Nanobody mutations at the interface with tfdS

The target is the HTH-type transcriptional regulator tfdS from Lachnospiraceae.

Target sequence: MTLQQLKYVVTVAETGTITNAAKKLYISQPSLTNAIHELEKEMNIVIFQRTNKGIVLSREGEDFLEYARQVLEQAAILEDKYKGQDGGRTQFFLLFRGDFFTFGEKEKYPCERQGNAV

Starting nanobody: EVQLLESGGGLVQAGDSLRLSCAASGRTLSNYNVGWFRQAPGKEREFVAAITGFLGITYYADSVKGRFTISRDNAKNTVYLQMNSLKPEDTAIYYCAAAKVGRGGDKSDAEYYAYWGQGTQVTVSS

Predicted starting complex, target first:
């Protein structure tokens, strides 16, 4: 289990489609699907189900998402605490926080700005 | 179960700004996608903006892009709609709506949302 896999799960759950999630994550749809399937196999659960309205969480997936968000939040707090003193925290924000939190607003997210997404 | 309460509506003049608030009780909004809808007299309810639960991904109707900004404050369990450069055409009852993250469907579709506030009136005079 990796933080990247958890990021993938949260992104798919919030966007509702593999296509939109893959675009957000800057990866191919097959790569995203494979990474999620590997996680589902490792955890022995089905996280997502396909419907005529898109991808939805299973009941196990809803429970898993709750824990995944908590793990991602604690990892971001850890990074901010130790790497947030100058421009050096950019990698974790780009991978983990910055891309997610800046998508809907014009507030600059780059390493020269405060870390909240807009 | 989540309960939603809108506030911040009122009467303003064209070109003015207003900020609407959608405060939640019962559950934290971080697990919910939140949308704003509006309904003018004699018209169907229309999508205005939406923001996703944890990631804060935003969606806007074309008619409000560049003028309205949706945001969230998890510490206050509240979603905001900042409305700038208001026009008489923006006059409507504004509704806050919520749906749990992980539900399929289009976030601009009213049927996507399970929980609704009672609405707040915004009136823009010329």
């Amino acid at each position: 289990m990796t933080l990247q896999q958890l990021k993938y799960v949260v992104t798919v759950a919030e966007t509702g489609t593999i296509t939109n999630a893959a675009k957000k994550l800057y990866i191919s749809q097959p790569s995203l699907t494979n990474a999620i399937h590997e996680l589902e196999k490792e955890m022995n659960i089905v996280i997502f189900q396909r419907t005529n309205k898109g991808i939805v969480l299973s009941r196990e997936g809803e429970d898993f998402l709750e824990y995944a968000r908590q793990v991602l939040e604690q990892a971001a707090i850890l990074e901010d605490k130790y790497k947030g003193q100058d421009g050096g925290r950019t990698q974790f924000f780009l991978l983990f926080r910055g891309d997610f939190f800046t998508f809907g607003e014009k507030e600059k997210y780059p390493c020269e700005r405060q870390g909240n997404a807009v | 179960e989540v309960q939603l309460l809108e506030s911040g509506g009122g009467l303003v003049q064209a070109g003015d700004s207003l900020r609407l608030s959608c405060a939640a009780s019962g559950r934290t909004l971080s697990n919910y996608n939140v949308g704003w809808f509006r309904q003018a007299p004699g018209k169907e309810r229309e999508f205005v903006a939406a923001i996703t639960g944890f990631l804060g991904i935003t969606y806007y109707a074309d008619s409000v892009k560049g003028r309205f900004t949706i945001s969230r404050d998890n510490a206050k369990n509240t979603v905001y709609l900042q409305m700038n450069s208001l026009k008489p055409e923006d006059t409507a009852i504004y509704y806050c709506a919520a749906a749990k993250v992980g539900r399929g469907g289009d976030k601009s579709d009213a049927e996507y949302y399970a929980y609704w506030g009672q609405g707040t009136q915004v009136t823009v005079s010329s």

All structures and binding outcomes here are computed predictions, not measurements.

1. The N31G variant is predicted to perform on par with the baseline, the starting nanobody. Binder N31, in CDR1, hydrogen-bonds to target E66 and R69, whereas glycine only grazes R69. These bonds appear dispensable, but the mutation is not kept.

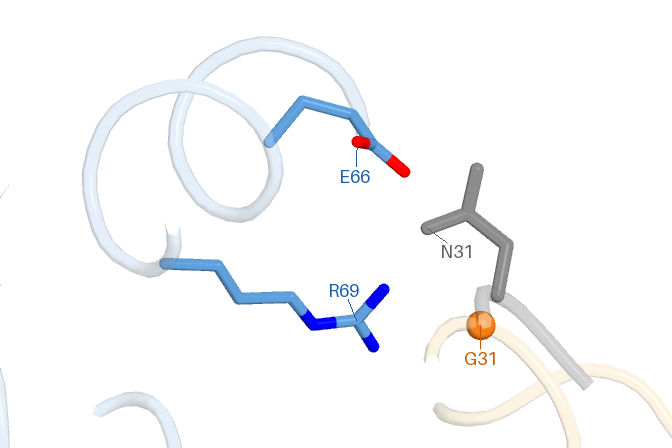
N31G beside target E66 and R69, with the old side chain gray, the new one orange and target residues blue. These views use one predicted model apiece and draw its polar contacts as dashes; the text goes by what most predictions agree on, which may be fewer bonds.

2. Given F54E+L55F, the variant is expected to fall far short of the baseline. In CDR2, F54 rests against target R69 and L72, L55 against target V10, T11 and E14, and both backbones hydrogen-bond to E14. The variant cannot be placed reliably, and neither mutation can be blamed alone. Both are dropped.

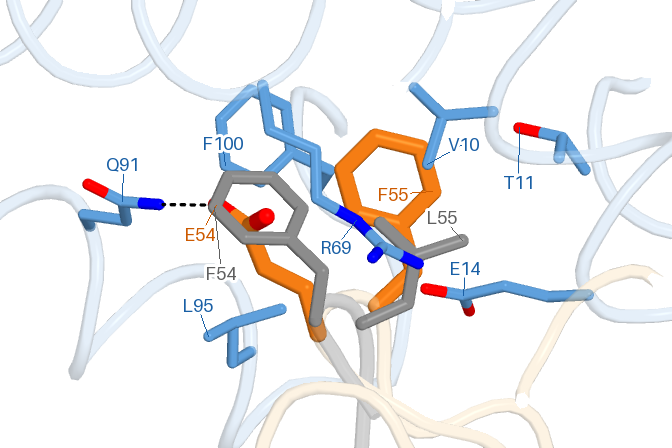
F54E+L55F with target residues including V10, T11, E14 and R69.

3. N31E+T58L does essentially nothing to predicted binding, so the baseline stands. The pose shifts, and glutamate at position 31, like glycine, retains only a faint contact with target R69. Neither threonine nor leucine at CDR2 position 58 engages the target consistently.

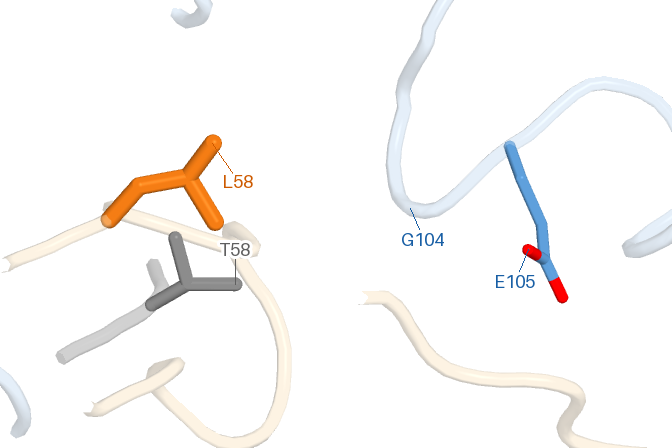
T58L with target G104 and E105.

4. Following G53W+G56R, the modelled complex is more stable, and this variant becomes the baseline. Both CDR2 glycines only brush target E14. In the shifted pose, W53 lies against target R69, R56 against target F103, and binder Y59 gains contact with target N20. Aromatic rings pair well with arginine, which may help, although the two mutations' contributions are not separated.

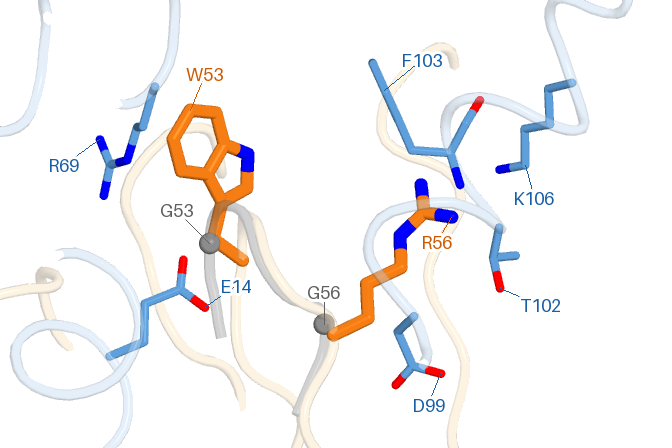
G53W+G56R with target residues including E14, R69 and F103.

5. Within the binder, Y112N increases predicted affinity and is carried forward. This CDR3 tyrosine has no lasting target contact, and the asparagine only just reaches target K53. The contacts do not explain the gain.

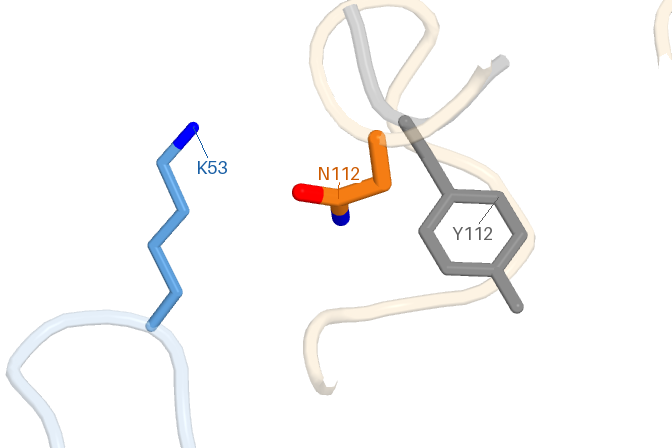
Y112N with target K53.

6. The computed interface for R56G+V101L is far worse than the baseline's, and the pair is discarded. In the current baseline R56 merely skims target E14, as does its replacement. CDR3 V101 sits against target A13 and E14, while leucine keeps only E14. The pose moves, costing binder N33 its hydrogen bond to the target E14 backbone and binder Y59 its contacts with target N20. This step alone cannot apportion the loss.

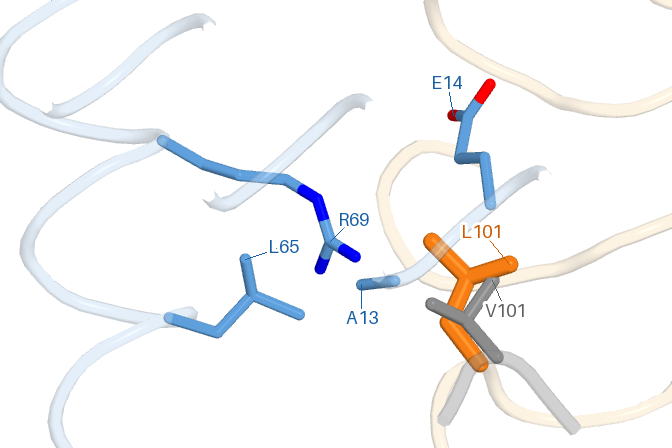
V101L with target A13, E14, L65 and R69.

7. The L55T variant is predicted to perform about as well as the baseline. Threonine keeps the contact with target V10 and the backbone bond to target E14, trading packing against target T11 and E14 for contact with target F96 and another hydrogen bond to E14. Binder W53 also engages E14 more closely. Gains and losses seem to balance, and L55 stays.

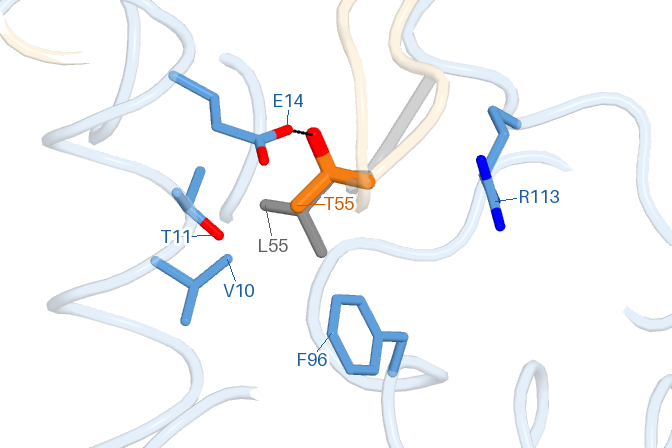
L55T with target residues including V10, T11, E14 and F96.

8. With T52S+I57L, the variant is expected to bind less well than the baseline and is set aside. Both CDR2 positions keep their partners: 52 still hydrogen-bonds to and touches target E14, and 57 still meets target K24. However, the pose shifts and binder Y59 loses its hold on target N20. Even conservative mutations may therefore alter how a loop sits.

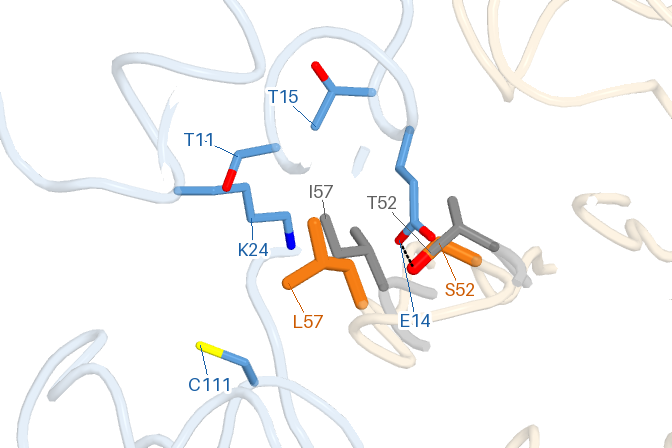
T52S+I57L with target residues including T11, E14 and K24.

9. V101L alone greatly reduces predicted binding, so valine stays. Leucine again touches target E14 but loses target A13. This mutation is enough to produce a loss like that in step 6, suggesting that the site suits the compact, beta-branched valine better than a longer side chain.

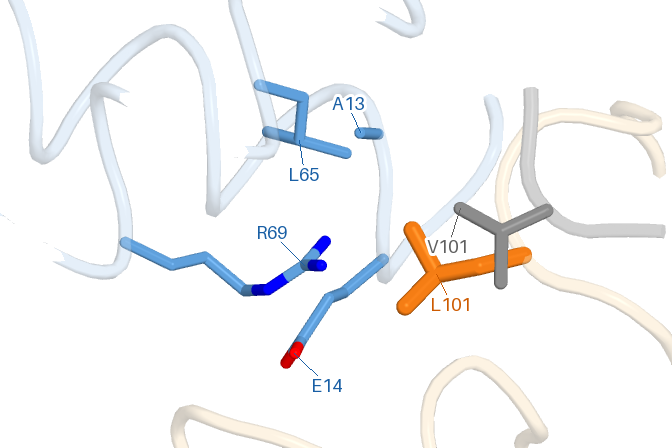
V101L beside target A13, E14, L65 and R69.

10. Following T52K, the modelled complex is far less stable, and the baseline is unchanged. T52 both packs against and hydrogen-bonds to target E14. Lysine could in principle pair with that glutamate, but no dependable pose emerges. It may simply be too long for the space.

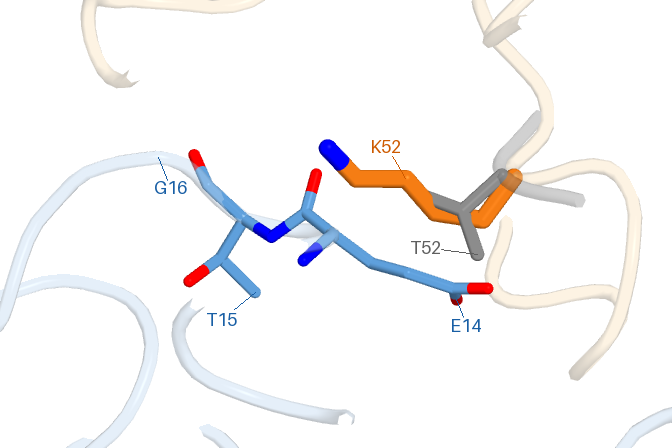
T52K laid onto the earlier design's pose, with target E14, T15 and G16.

11. W53D+F54Y decreases the binder's predicted affinity and is not kept. W53 lightly touches target E14 and R69; aspartate forms a salt bridge with R69 but brings its negative charge close to E14. Y54 keeps the contacts of F54 except for target E73. In the altered pose, binder N31 and N112 gain contacts, while binder Y59 loses packing against target N20 and K24. Charge repulsion is a plausible contributor, though it is not isolated.

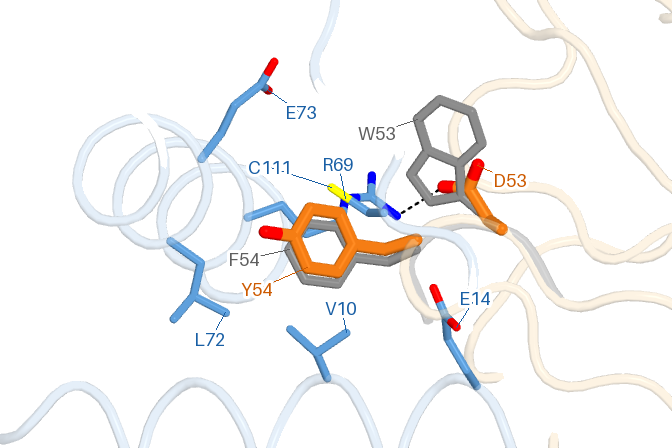
W53D+F54Y near target E14, R69, L72 and E73, with the old binder laid onto the new pose.

12. The computed interface for V101F is much poorer than the baseline's, so valine again remains. The ring leaves target A13 and E14 for target L57, L65 and E66, and the binder shifts. Its W53 gains contacts, but its N33 loses the bond to target E14, its T52 the packing against E14, and its L55 the packing against target V10. As with leucine, extra bulk appears not to fit valine's site.

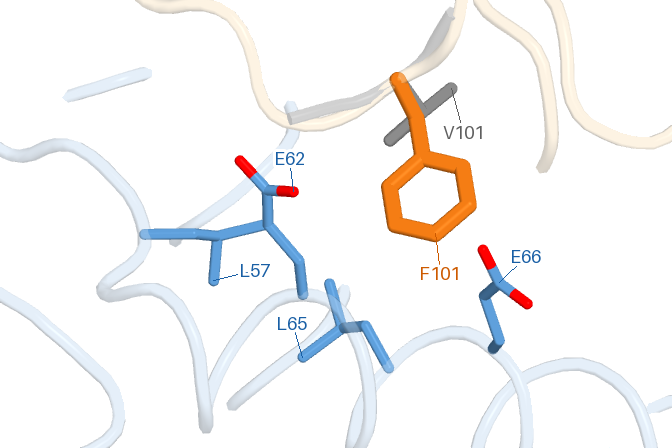
V101F near target L57, E62, L65 and E66, with the old binder laid onto the new pose.

13. The G102L+G104S variant is predicted to perform worse than the baseline and is dropped. In CDR3, G102 makes backbone-to-backbone hydrogen bonds with target A13 and L57, whereas leucine hardly reaches L57. Position 104 goes from glancing contacts to packing against target V56. As the pose changes, CDR1 gains contacts with target R69 and E73, but binder F54 loses both and binder N33 loses its bond to target E14. The lost backbone pairing may outweigh the additions.

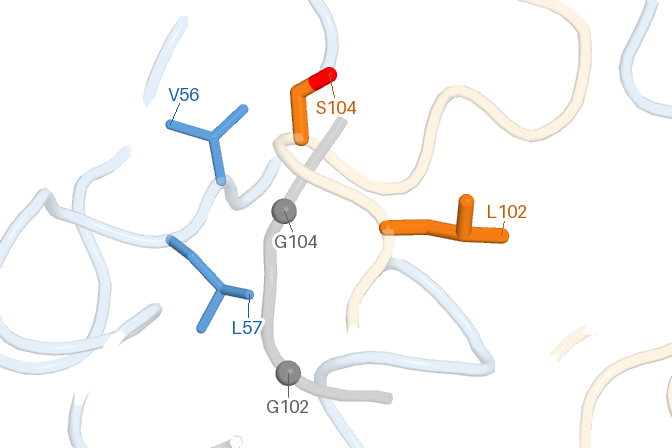
G102L+G104S near target V56 and L57, with the old binder laid onto the new pose.

14. Given G105Q, binding is expected to fall far below the baseline's, and glycine is retained. This CDR3 glycine pairs its backbone with those of target G16 and K53. Glutamine instead lies against target G16, T17 and K53 and hydrogen-bonds to the K53 backbone. The binder moves, losing its N33 bond and Y59 packing. Glycine probably permits a close approach that this side chain prevents.

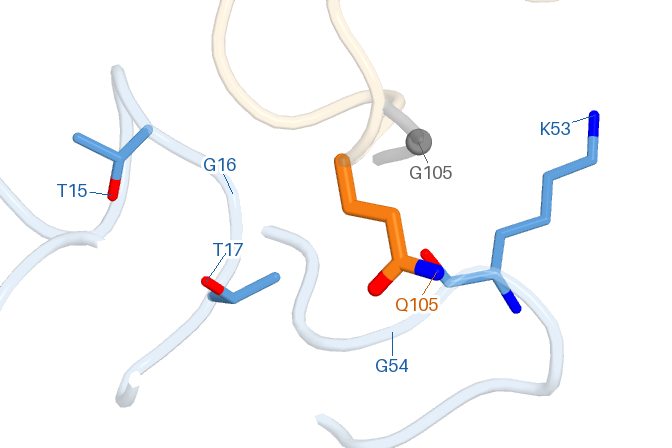
G105Q near target G16, T17 and K53, with the old binder laid onto the new pose.

15. F54N sharply reduces predicted binding and is discarded. Asparagine preserves the backbone bond to target E14 but loses the ring's packing against target V10, R69, L72 and E73. New contacts from binder W53 and N112 do not compensate, suggesting that a large nonpolar surface matters here.

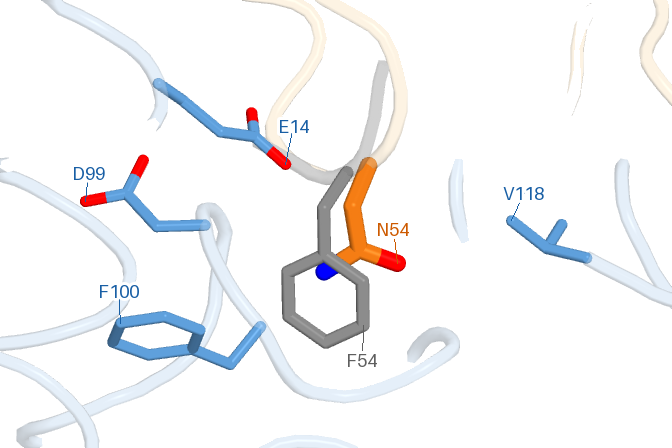
F54N near target E14, D99, F100 and V118, with the old binder laid onto the new pose.

16. Following Y59F+A99I, the modelled complex is more stable, and the variant becomes the baseline. In CDR2, F59 gives up tyrosine's hydrogen bond to target N20, keeps the packing against target N20 and K24, and adds target T15. Binder D106 now hydrogen-bonds to N20, perhaps replacing the lost bond. CDR3 position 99 has no steady target contact before or after, but could act indirectly, so the credit belongs to the pair.

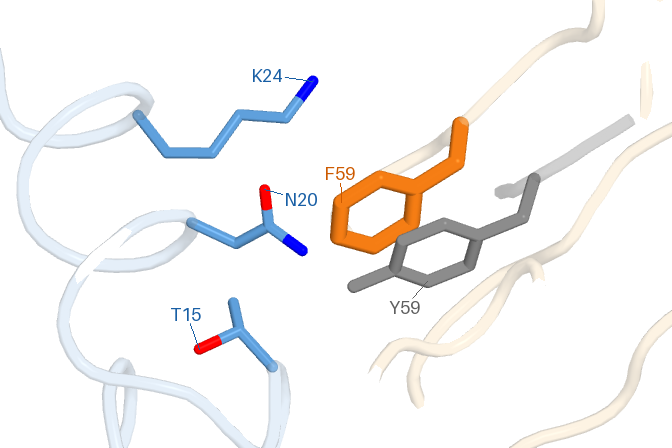
Y59F with target T15, N20 and K24.

The best design carries G53W+G56R+Y59F+A99I+Y112N. It is predicted to bind far better than the starting nanobody, and its interface is modelled with confidence.

Final sequence: EVQLLESGGGLVQAGDSLRLSCAASGRTLSNYNVGWFRQAPGKEREFVAAITWFLRITFYADSVKGRFTISRDNAKNTVYLQMNSLKPEDTAIYYCAAIKVGRGGDKSDAENYAYWGQGTQVTVSS

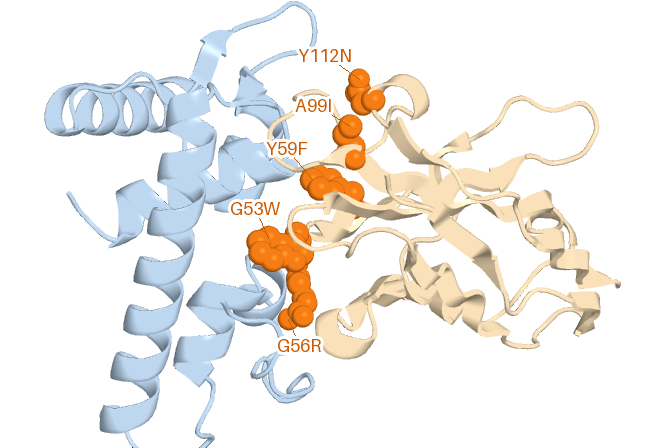
The whole final complex, with the target pale blue, the binder pale orange and side chains that differ from the start as orange spheres.

The predictions favor a binder that surrounds target E14, with hydrogen bonds from binder N33, T52 and the backbones of F54 and L55. They favor a small hydroxyl-bearing residue at 52, an aromatic ring at 54 against target V10, R69 and L72, and nonpolar side chains at 57 and 59 near target K24. In CDR3 they favor compact valine at 101 and glycines at 102 and 105, which pair with the target backbone. W53 with R56, F59 with I99, and N112 are worth keeping, although final contacts explain their benefit only in part.

Binder positions 31 and 58 tolerate the replacements tried, and 55 accepts threonine. The predictions disfavor lysine at 52, loss of the ring at 54, larger residues at 101, replacement of the backbone-pairing glycines and, less certainly, a negative charge beside target E14.